# Fitting a nanobody to a CutC homolog

How can a small binder cover exposed hydrophobic side chains while also satisfying the charges and backbone groups around them? That is the problem posed by this site on the copper homeostasis protein CutC homolog from Fructilactobacillus lindneri, where a helix, a strand and nearby loops form a chemically mixed surface.

The target sequence, which may be one domain of the protein: MSFIEPLIDCFSALPSAAGTTKMRVAIANNKMTPSRGLIAEATKYVHEKQKSLDVWINANQDTSVFNDSEIKIMEDDLFQCQELGVDGVLIGATTKDHQIDKEAMQILIGASAGMEIFFTSF

The starting binder, a nanobody of 118 residues: QVQLVETGGGLVQAGGSLRLSCATSGFTFDDYLLGWYRQAPGKERELVASIFSGDTTNYADSVKGRFTISRDNAKNTISLEMNSLKPDDTAVYYCNIQSVVDPGDRNWGQGTQVTVSS

Here is the predicted structure of the unmutated complex.
Amino acid sequence: MSFIEPLIDCFSALPSAAGTTKMRVAIANNKMTPSRGLIAEATKYVHEKQKSLDVWINANQDTSVFNDSEIKIMEDDLFQCQELGVDGVLIGATTKDHQIDKEAMQILIGASAGMEIFFTSF
Amino acid sequence: QVQLVETGGGLVQAGGSLRLSCATSGFTFDDYLLGWYRQAPGKERELVASIFSGDTTNYADSVKGRFTISRDNAKNTISLEMNSLKPDDTAVYYCNIQSVVDPGDRNWGQGTQVTVSS
Repeated sequence: MSFIEPLIDCFSALPSAAGTTKMRVAIANNKMTPSRGLIAEATKYVHEKQKSLDVWINANQDTSVFNDSEIKIMEDDLFQCQELGVDGVLIGATTKDHQIDKEAMQILIGASAGMEIFFTSF
Repeated sequence: QVQLVETGGGLVQAGGSLRLSCATSGFTFDDYLLGWYRQAPGKERELVASIFSGDTTNYADSVKGRFTISRDNAKNTISLEMNSLKPDDTAVYYCNIQSVVDPGDRNWGQGTQVTVSS
């Protein structure tokens, strides 16, 4: 499956993104986790179109190296997405040496609760 | 590169069990998300189960308690034990290996058919 899904940062872009032939739409807030309200309304909208919604999960716009508080924020964001019926999430965590942060990824993947997981580029 | 071969599908009565297996040509699973997906006619492909390093597992709500994903690093295989099968589980099942480091297009096998009759 090749992935070029529409990525949007605001609700006003959603009708156009959901009107394509793509079966998935991704939302973010400039590469950060969008608000609960946007997630909820976007999920409802795309589900009415029989499509899937993916959410970008990120607690720090400028880095993929996260401290413990940031990982906890992302974990809570993942739980929120599950509660709202989100279909998939985009995640990625690295060490300062630009390697996969395996421990962080285990936590985030474990919190994804059956949602489909997509990895962000590093 | 990575080759994926699914086996173990077939026809089974509702309430029955099947074990799917996926042989890979790869030799390390530590930096990969390993998963089983399924696609029923007229539906989108959906996640069934995934497993990551440290045996971190996830399951779709529709299969929790009935399906178990596992891996055998020595044999380079990924397995899906499916119990209490329902007609709604009828689909082509695909295994998938996704690199966390290089997350381009996912690597998919050709799939194995599972048909659950009443």

All structures and binding effects described here are computed predictions, not experimental measurements. Residues are numbered sequentially along each chain, not by an antibody scheme. Each variant is made from and compared with the current lead, the best design so far.

## D30W and D105H

Binder Asp30, in the CDR1 loop, only grazes target Lys102, while Asp105 in CDR3 brushes target Ser2 and Phe3. Is D30W with D105H harmful or helpful?

Result: Very harmful, the prediction suggests, and no reliable binding pose emerges. Such faint contacts do not explain the loss, though removing two negative charges or adding a bulky indole could contribute.

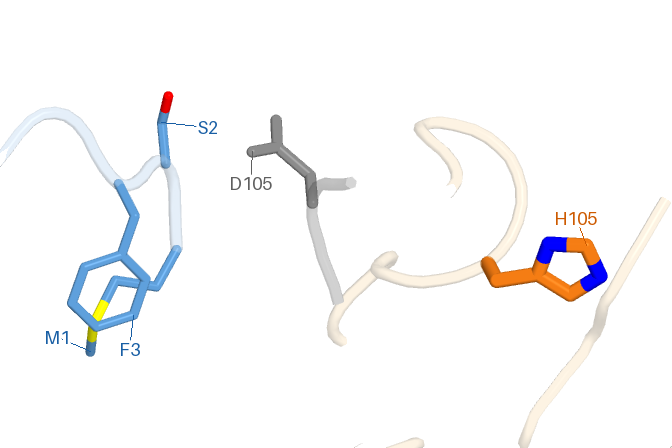
D105H near target Met1, Ser2 and Phe3, overlaid on the earlier pose, with the old side chain gray, the new one orange and target residues blue. Each close-up shows one of several predicted models, with close polar atoms joined by dashes; the text counts only contacts that most of the models share.

## D30R and F52R

Binder Phe52 in CDR2 rests against Met105, Gln106 and Ile109 of the target helix, and binder Asp30 lies just within reach of target Lys102. Does the nanobody bind better with D30R and F52R?

Result: No, it is predicted to bind far worse and cannot be placed with confidence. Putting a charge against methionine and isoleucine is a likely cost, but the two mutations are not tested separately.

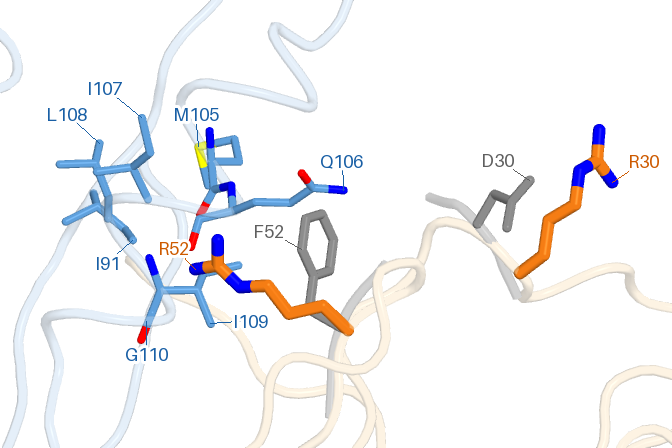
F52R and D30R laid onto the earlier pose, with target residues including Met105, Gln106 and Ile109.

## F52Y and T56E

Binder Phe52 and Thr56, both in CDR2, lean on target Ile109. F52Y adds a hydroxyl to the ring, and T56E introduces a carboxylate. Can this variant out-bind the current lead?

Result: No, its predicted binding falls far short, with no dependable pose. Either new polar group may be costly to strip of water beside the helix's hydrophobic face.

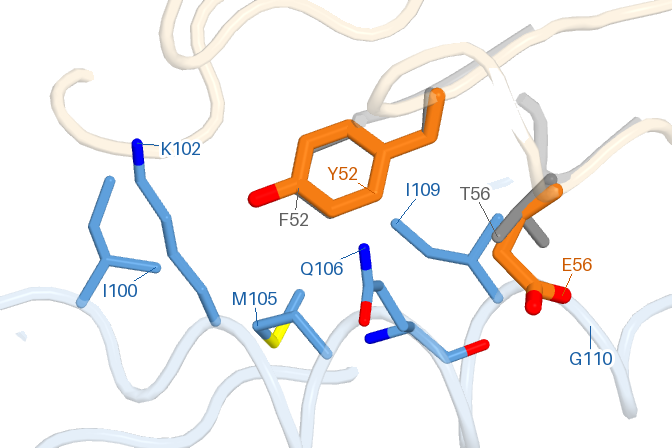
F52Y and T56E beside target Met105, Gln106 and Ile109.

## D30L and N58K

Binder Asn58 in CDR2 hydrogen-bonds to the backbone of target Ile109 and Ala113, whereas binder Asp30 hardly meets target Lys102. Is the variant with D30L and N58K a poorer binder than the current lead?

Result: Yes, a far poorer one by prediction, and its placement is uncertain. A long lysine probably cannot reproduce the short amide's backbone bonds, although losing Asp30 may also matter.

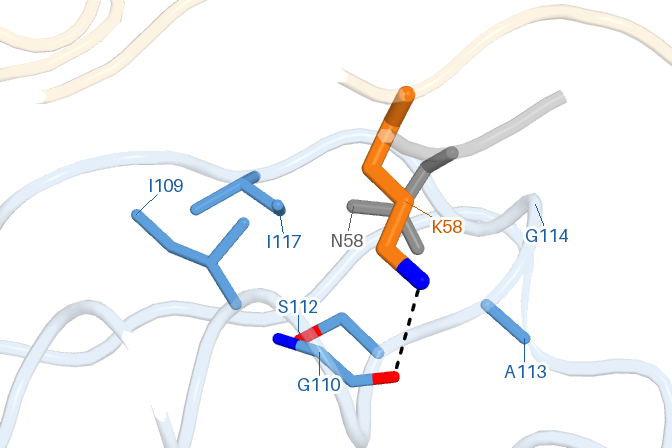
N58K near target Ile109, Ser112, Ala113 and Gly114.

## P103A

Binder Pro103 in CDR3 sits against Phe119 of the target strand. Would you expect P103A to loosen the binder's hold?

Result: Yes, the modelled hold loosens. Alanine makes only glancing contact with target Met1, Phe119 and Thr120. Proline's ring probably offers the aromatic side chain more surface, and it may also keep CDR3 in shape.

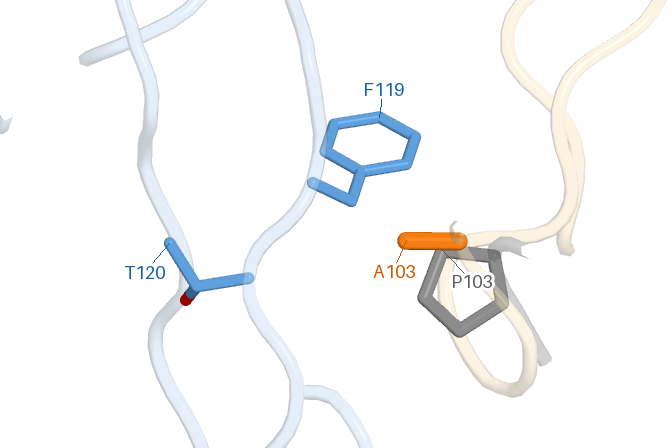
P103A beside target Phe119 and Thr120.

## R106K

Binder Arg106 in CDR3 forms a salt bridge with target Glu116 and lies against target Phe118. R106K keeps the charge on a shorter side chain. Is its effect on affinity positive, negative, or null?

Result: Roughly null, as computed, so the lead keeps arginine. Lysine loses the salt bridge and only skims Phe118, and binder Glu44 parts from target Met23. These contacts seem to add little, perhaps because water competes well for the charged groups.

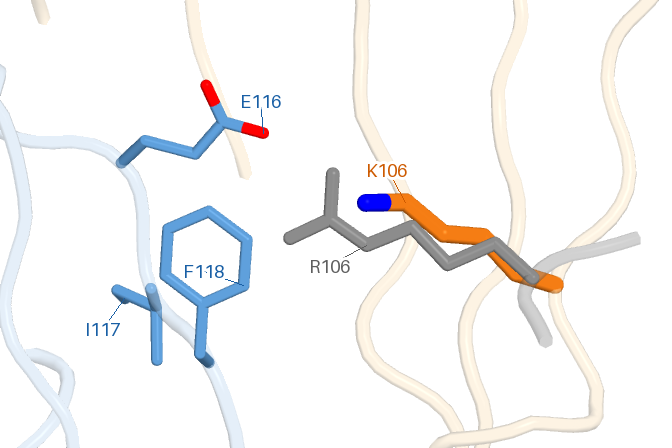
R106K next to target Glu116, Ile117 and Phe118.

## F52M

The ring of binder Phe52 covers target Met105, Gln106 and Ile109. F52M substitutes a flexible side chain that is still hydrophobic. Is it harmful or helpful?

Result: Severely harmful to predicted binding, leaving no trustworthy pose. Because this mutation comes alone, it suggests that hydrophobicity is not enough here. The helix appears to need the broad, rigid face of a phenyl ring.

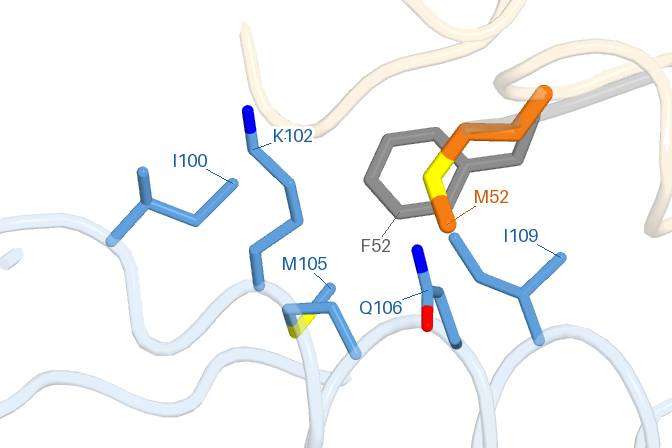
F52M superimposed on the earlier pose, near target Ile100, Met105, Gln106 and Ile109.

## S99F

Binder Ser99 in CDR3 makes marginal contact with target Phe119. Does the nanobody bind better with the aromatic ring that S99F supplies?

Result: No, its computed binding is far worse, and no convincing complex forms. The old contact offers little explanation. A large ring may crowd the binder's own loop and displace neighbors that do meet the target.

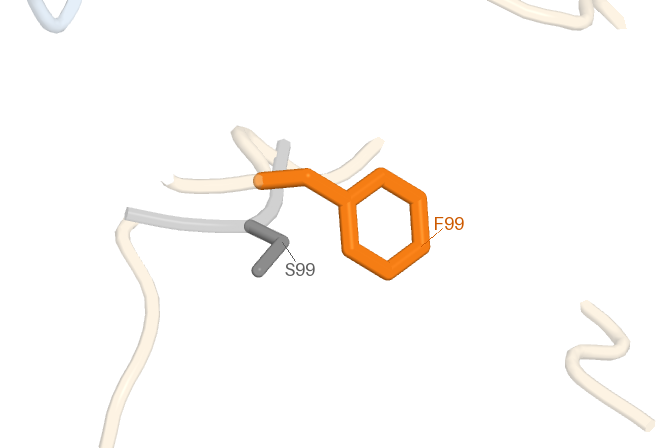
S99F, with no target residue close enough to be drawn.

## G54K

Binder Gly54 in CDR2 lightly touches target Gln106. Can the G54K variant, with a long cationic side chain here, out-bind the current lead?

Result: No, it about ties in the prediction and is not carried forward. The lysine finds no steady partner, and binder Ser53 trades a backbone hydrogen bond to Gln106 for packing against it. The new side chain probably points into solvent.

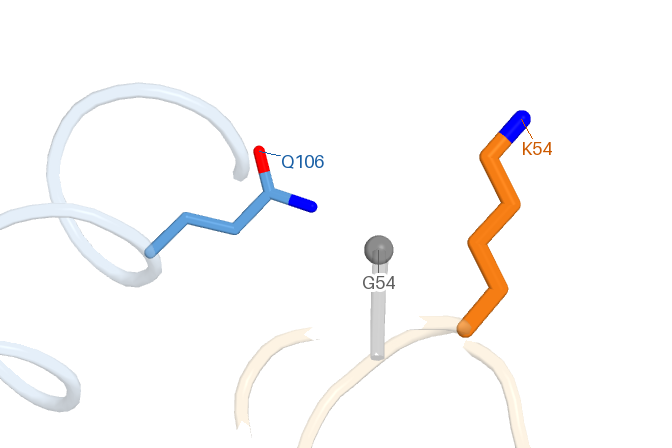
G54K near target Gln106.

## V101T

Binder Val101 in CDR3 contacts Ile100 in a target loop. V101T replaces one methyl group with a hydroxyl. Is this variant a poorer binder than the current lead?

Result: No, it is predicted to be a better binder, and it becomes the current lead. Threonine still rests on Ile100. Elsewhere, binder Asp30 gains a salt bridge with target Lys102, while binder Glu44 leaves target Met23. Threonine plausibly preserves the branched shape while suiting a partly exposed position, and the new bridge may help.

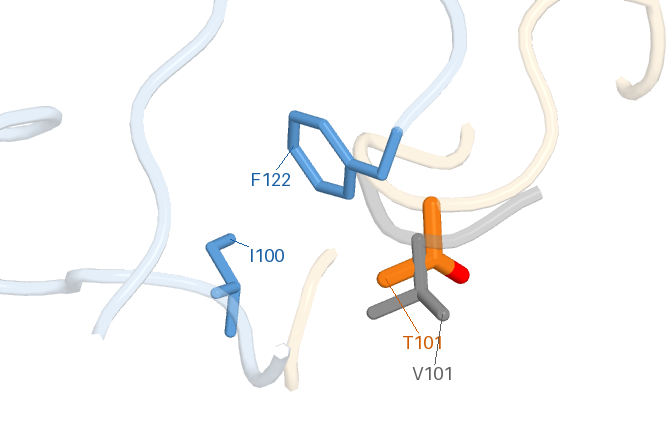
V101T beside target Ile100 and Phe122.

## L33E and Y59F

In the lead, now carrying V101T, CDR1 residue Leu33 nestles among target Ile109, Ile117 and Phe119. Binder Tyr59 in CDR2 brushes target Ala113 and Gly114. Would you expect L33E with Y59F to loosen the hold?

Result: Yes, the predicted hold loosens greatly, and the pose becomes unreliable. Burying a carboxylate in that hydrophobic cluster is the likelier cause, though a cost from Y59F cannot be excluded.

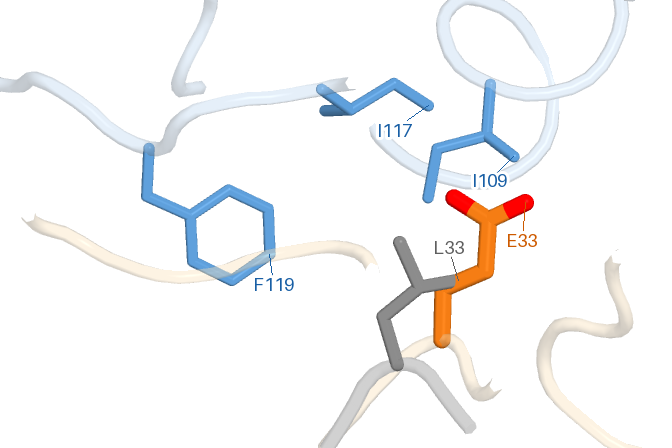
L33E among target Ile109, Ile117 and Phe119.

## L33I and R106M

Binder Leu33 spans target Ile109, Ile117 and Phe119, and binder Arg106 meets target Glu116 and Phe118. L33I moves a branch toward the backbone, while R106M removes a charge. Is their effect on affinity positive, negative, or null?

Result: Strongly negative in the model, with no well-defined pose. Isoleucine may fit the cluster badly. R106K suggests that the salt bridge is dispensable, but that variant keeps the positive charge, so either mutation could be responsible here.

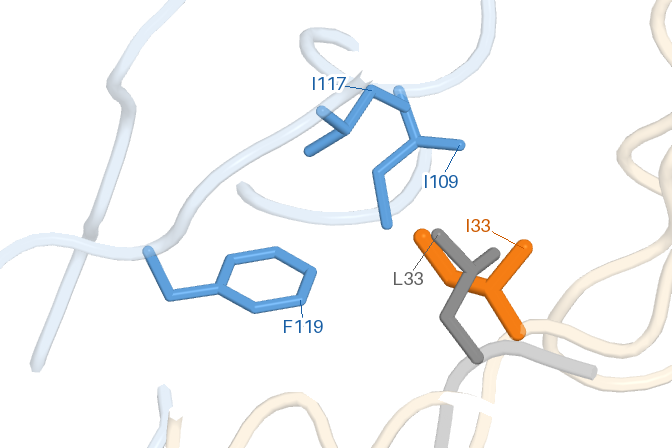
L33I facing target Ile109, Ile117 and Phe119.

## D31I and V100L

Binder Asp31 in CDR1 forms a salt bridge with target Lys102, and binder Val100 in CDR3 touches target Ile100 and Phe119. Is adding hydrophobic bulk through D31I and V100L harmful or helpful?

Result: Harmful, according to the prediction, and the binder adopts a different pose. Its Ile31 meets target Pro6, Ser16 and Ala17, with a backbone hydrogen bond to target Leu7. Its Leu100 lies against target Leu7, Trp56 and Leu90 and hydrogen-bonds through its backbone to target Ser121. Losing a charge pair while adding hydrophobic surface may favor a competing patch.

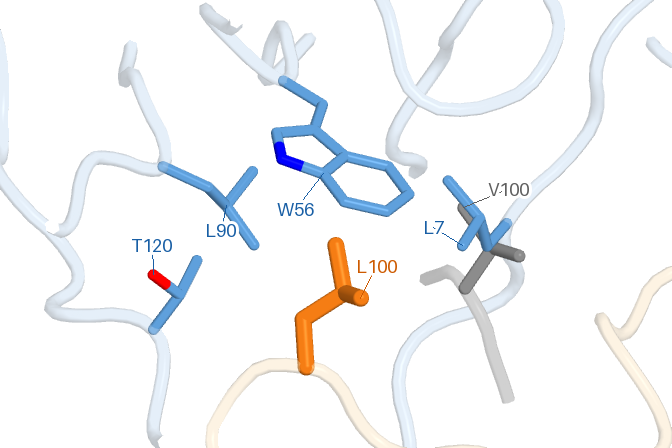
V100L near target Leu7, Trp56, Leu90 and Thr120, with the old binder laid onto the new pose.

## S53K and T56K

Binder Ser53 in CDR2 hydrogen-bonds to target Gln106 through both backbone and side chain, and binder Thr56 rests on target Gln106 and Ile109. Does the nanobody bind better with S53K and T56K?

Result: No, it is expected to bind far worse. Of those contacts, Lys53 retains only the backbone bond and Lys56 only the packing against Gln106. Binder Phe52 loses target Met105, which binder Val100 now touches, and the bridge from binder Asp30 to target Lys102 breaks. Two long cations near Lys102 may both repel it and unseat CDR2.

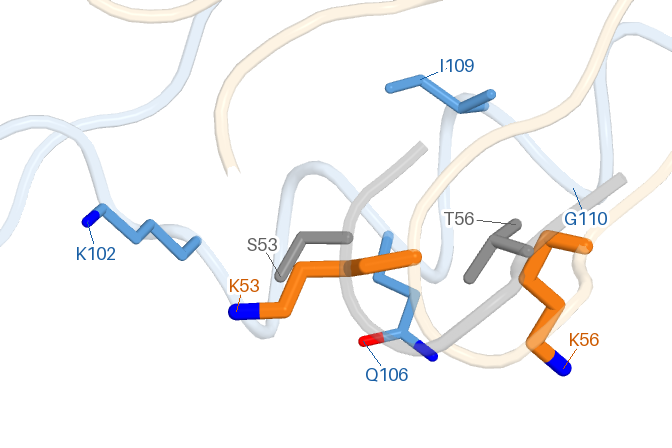
S53K and T56K along target Lys102, Gln106, Ile109 and Gly110.

## F52T and T56L

Binder Phe52 and Thr56 share target Gln106 and Ile109, and the ring also reaches target Met105. F52T shrinks one side chain as T56L enlarges the other. Can this variant out-bind the current lead?

Result: No, it falls far short in the calculation, without a credible docked arrangement. As with F52M, losing the ring is a plausible cause, and the nearby leucine evidently does not rescue the variant.

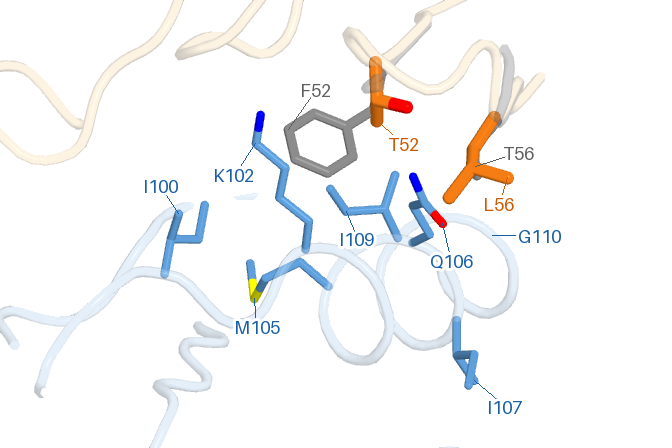
F52T and T56L overlaid on the earlier pose, near target Met105, Gln106 and Ile109.

## L33I and P103T

Binder Leu33 and Pro103 both press on target Phe119, and the leucine also meets target Ile109 and Ile117. Is the variant with L33I and P103T a poorer binder than the current lead?

Result: Yes, its predicted binding is far poorer, and its position is unresolved. Both mutations may disturb packing around Phe119. P103A already points to a cost for losing the proline, so the share due to L33I is uncertain.

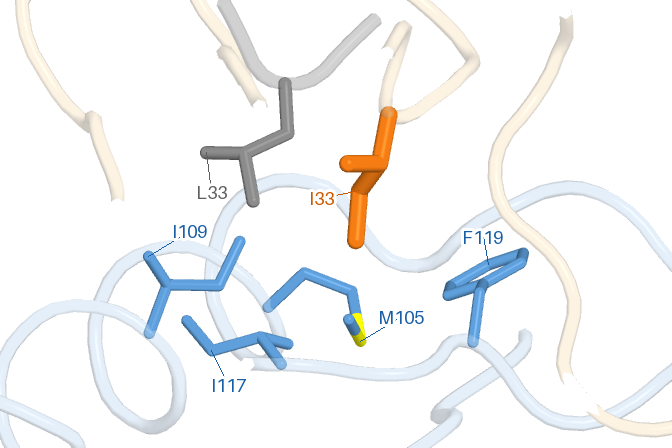
L33I with target Met105, Ile109, Ile117 and Phe119.

## T28D and V100P

Binder Thr28 in CDR1 has no lasting target contact, while binder Val100 lies against target Ile100 and Phe119. T28D adds a negative charge, and V100P constrains the CDR3 backbone. Would you expect them to loosen the hold?

Result: No, they tighten the predicted hold greatly, and this variant becomes the current lead. Binder Pro100 contacts target Ile100 and Phe122, while Asp28 has no steady partner. Binder Phe52 now also reaches target Ile100 and Phe119, and binder Glu44 regains target Met23. Binder Asn58 gives up its bond to the backbone of target Ile109 and its packing against target Ala113.

Proline may set the loop in a shape that lets Phe52 settle deeper. However, Asp28 could contribute through longer-range electrostatics, and neither mutation is tested alone.

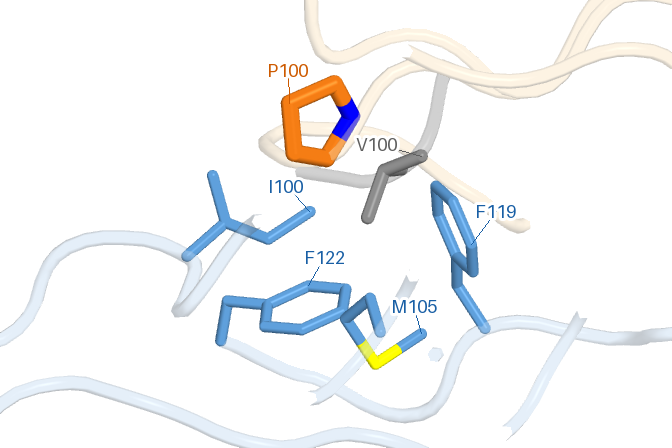
V100P beside target Ile100, Met105, Phe119 and Phe122.

## What this target wants from a binder

The best design overall carries T28D, V100P and V101T. Its interface is modelled with confidence, and it is predicted to bind far better than the starting nanobody.

Its sequence: QVQLVETGGGLVQAGGSLRLSCATSGFDFDDYLLGWYRQAPGKERELVASIFSGDTTNYADSVKGRFTISRDNAKNTISLEMNSLKPDDTAVYYCNIQSPTDPGDRNWGQGTQVTVSS

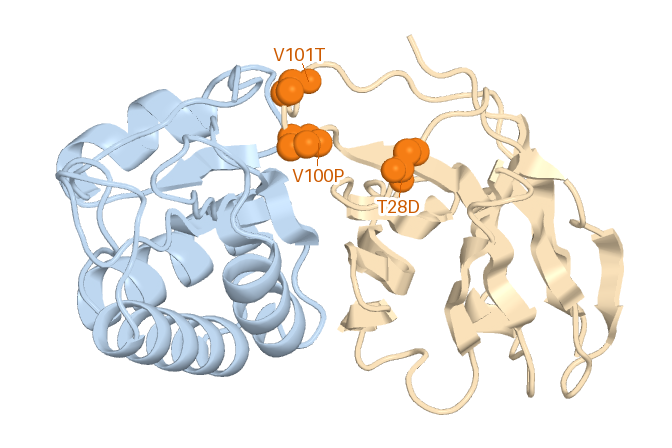
The final complex, with the target pale blue, the binder pale orange and the side chains changed from the start shown as orange spheres.

The predictions favor a closely fitted hydrophobic center over target Ile100, Met105, Ile109, Ile117 and Phe119. On the binder, that means phenylalanine at 52 and proline at 103, each supported by a single mutation, and probably leucine at 33. In CDR3, they also favor a small serine at 99, threonine at 101 and proline at 100, the last in company with Asp28 in CDR1.

Around that center, the favored design uses compact polar groups. Binder Ser53 hydrogen-bonds to target Gln106, and binder Asp30 and Asp31 sit by target Lys102. The amides of binder Asn58 and Gln98 bond to the target backbone, although Gln98 is never varied. Binder positions 54 and 106 accept lysine with no clear predicted gain or loss.

The predictions argue against replacing the binder's Phe52, trimming Pro103 or putting a large ring at 99. Less directly, paired mutations warn against a charge at 33, lysines at 53, 56 and 58, and removing the CDR1 aspartates. Extra hydrophobic bulk offers no sure predicted benefit here, where shape appears to matter as much as chemical class.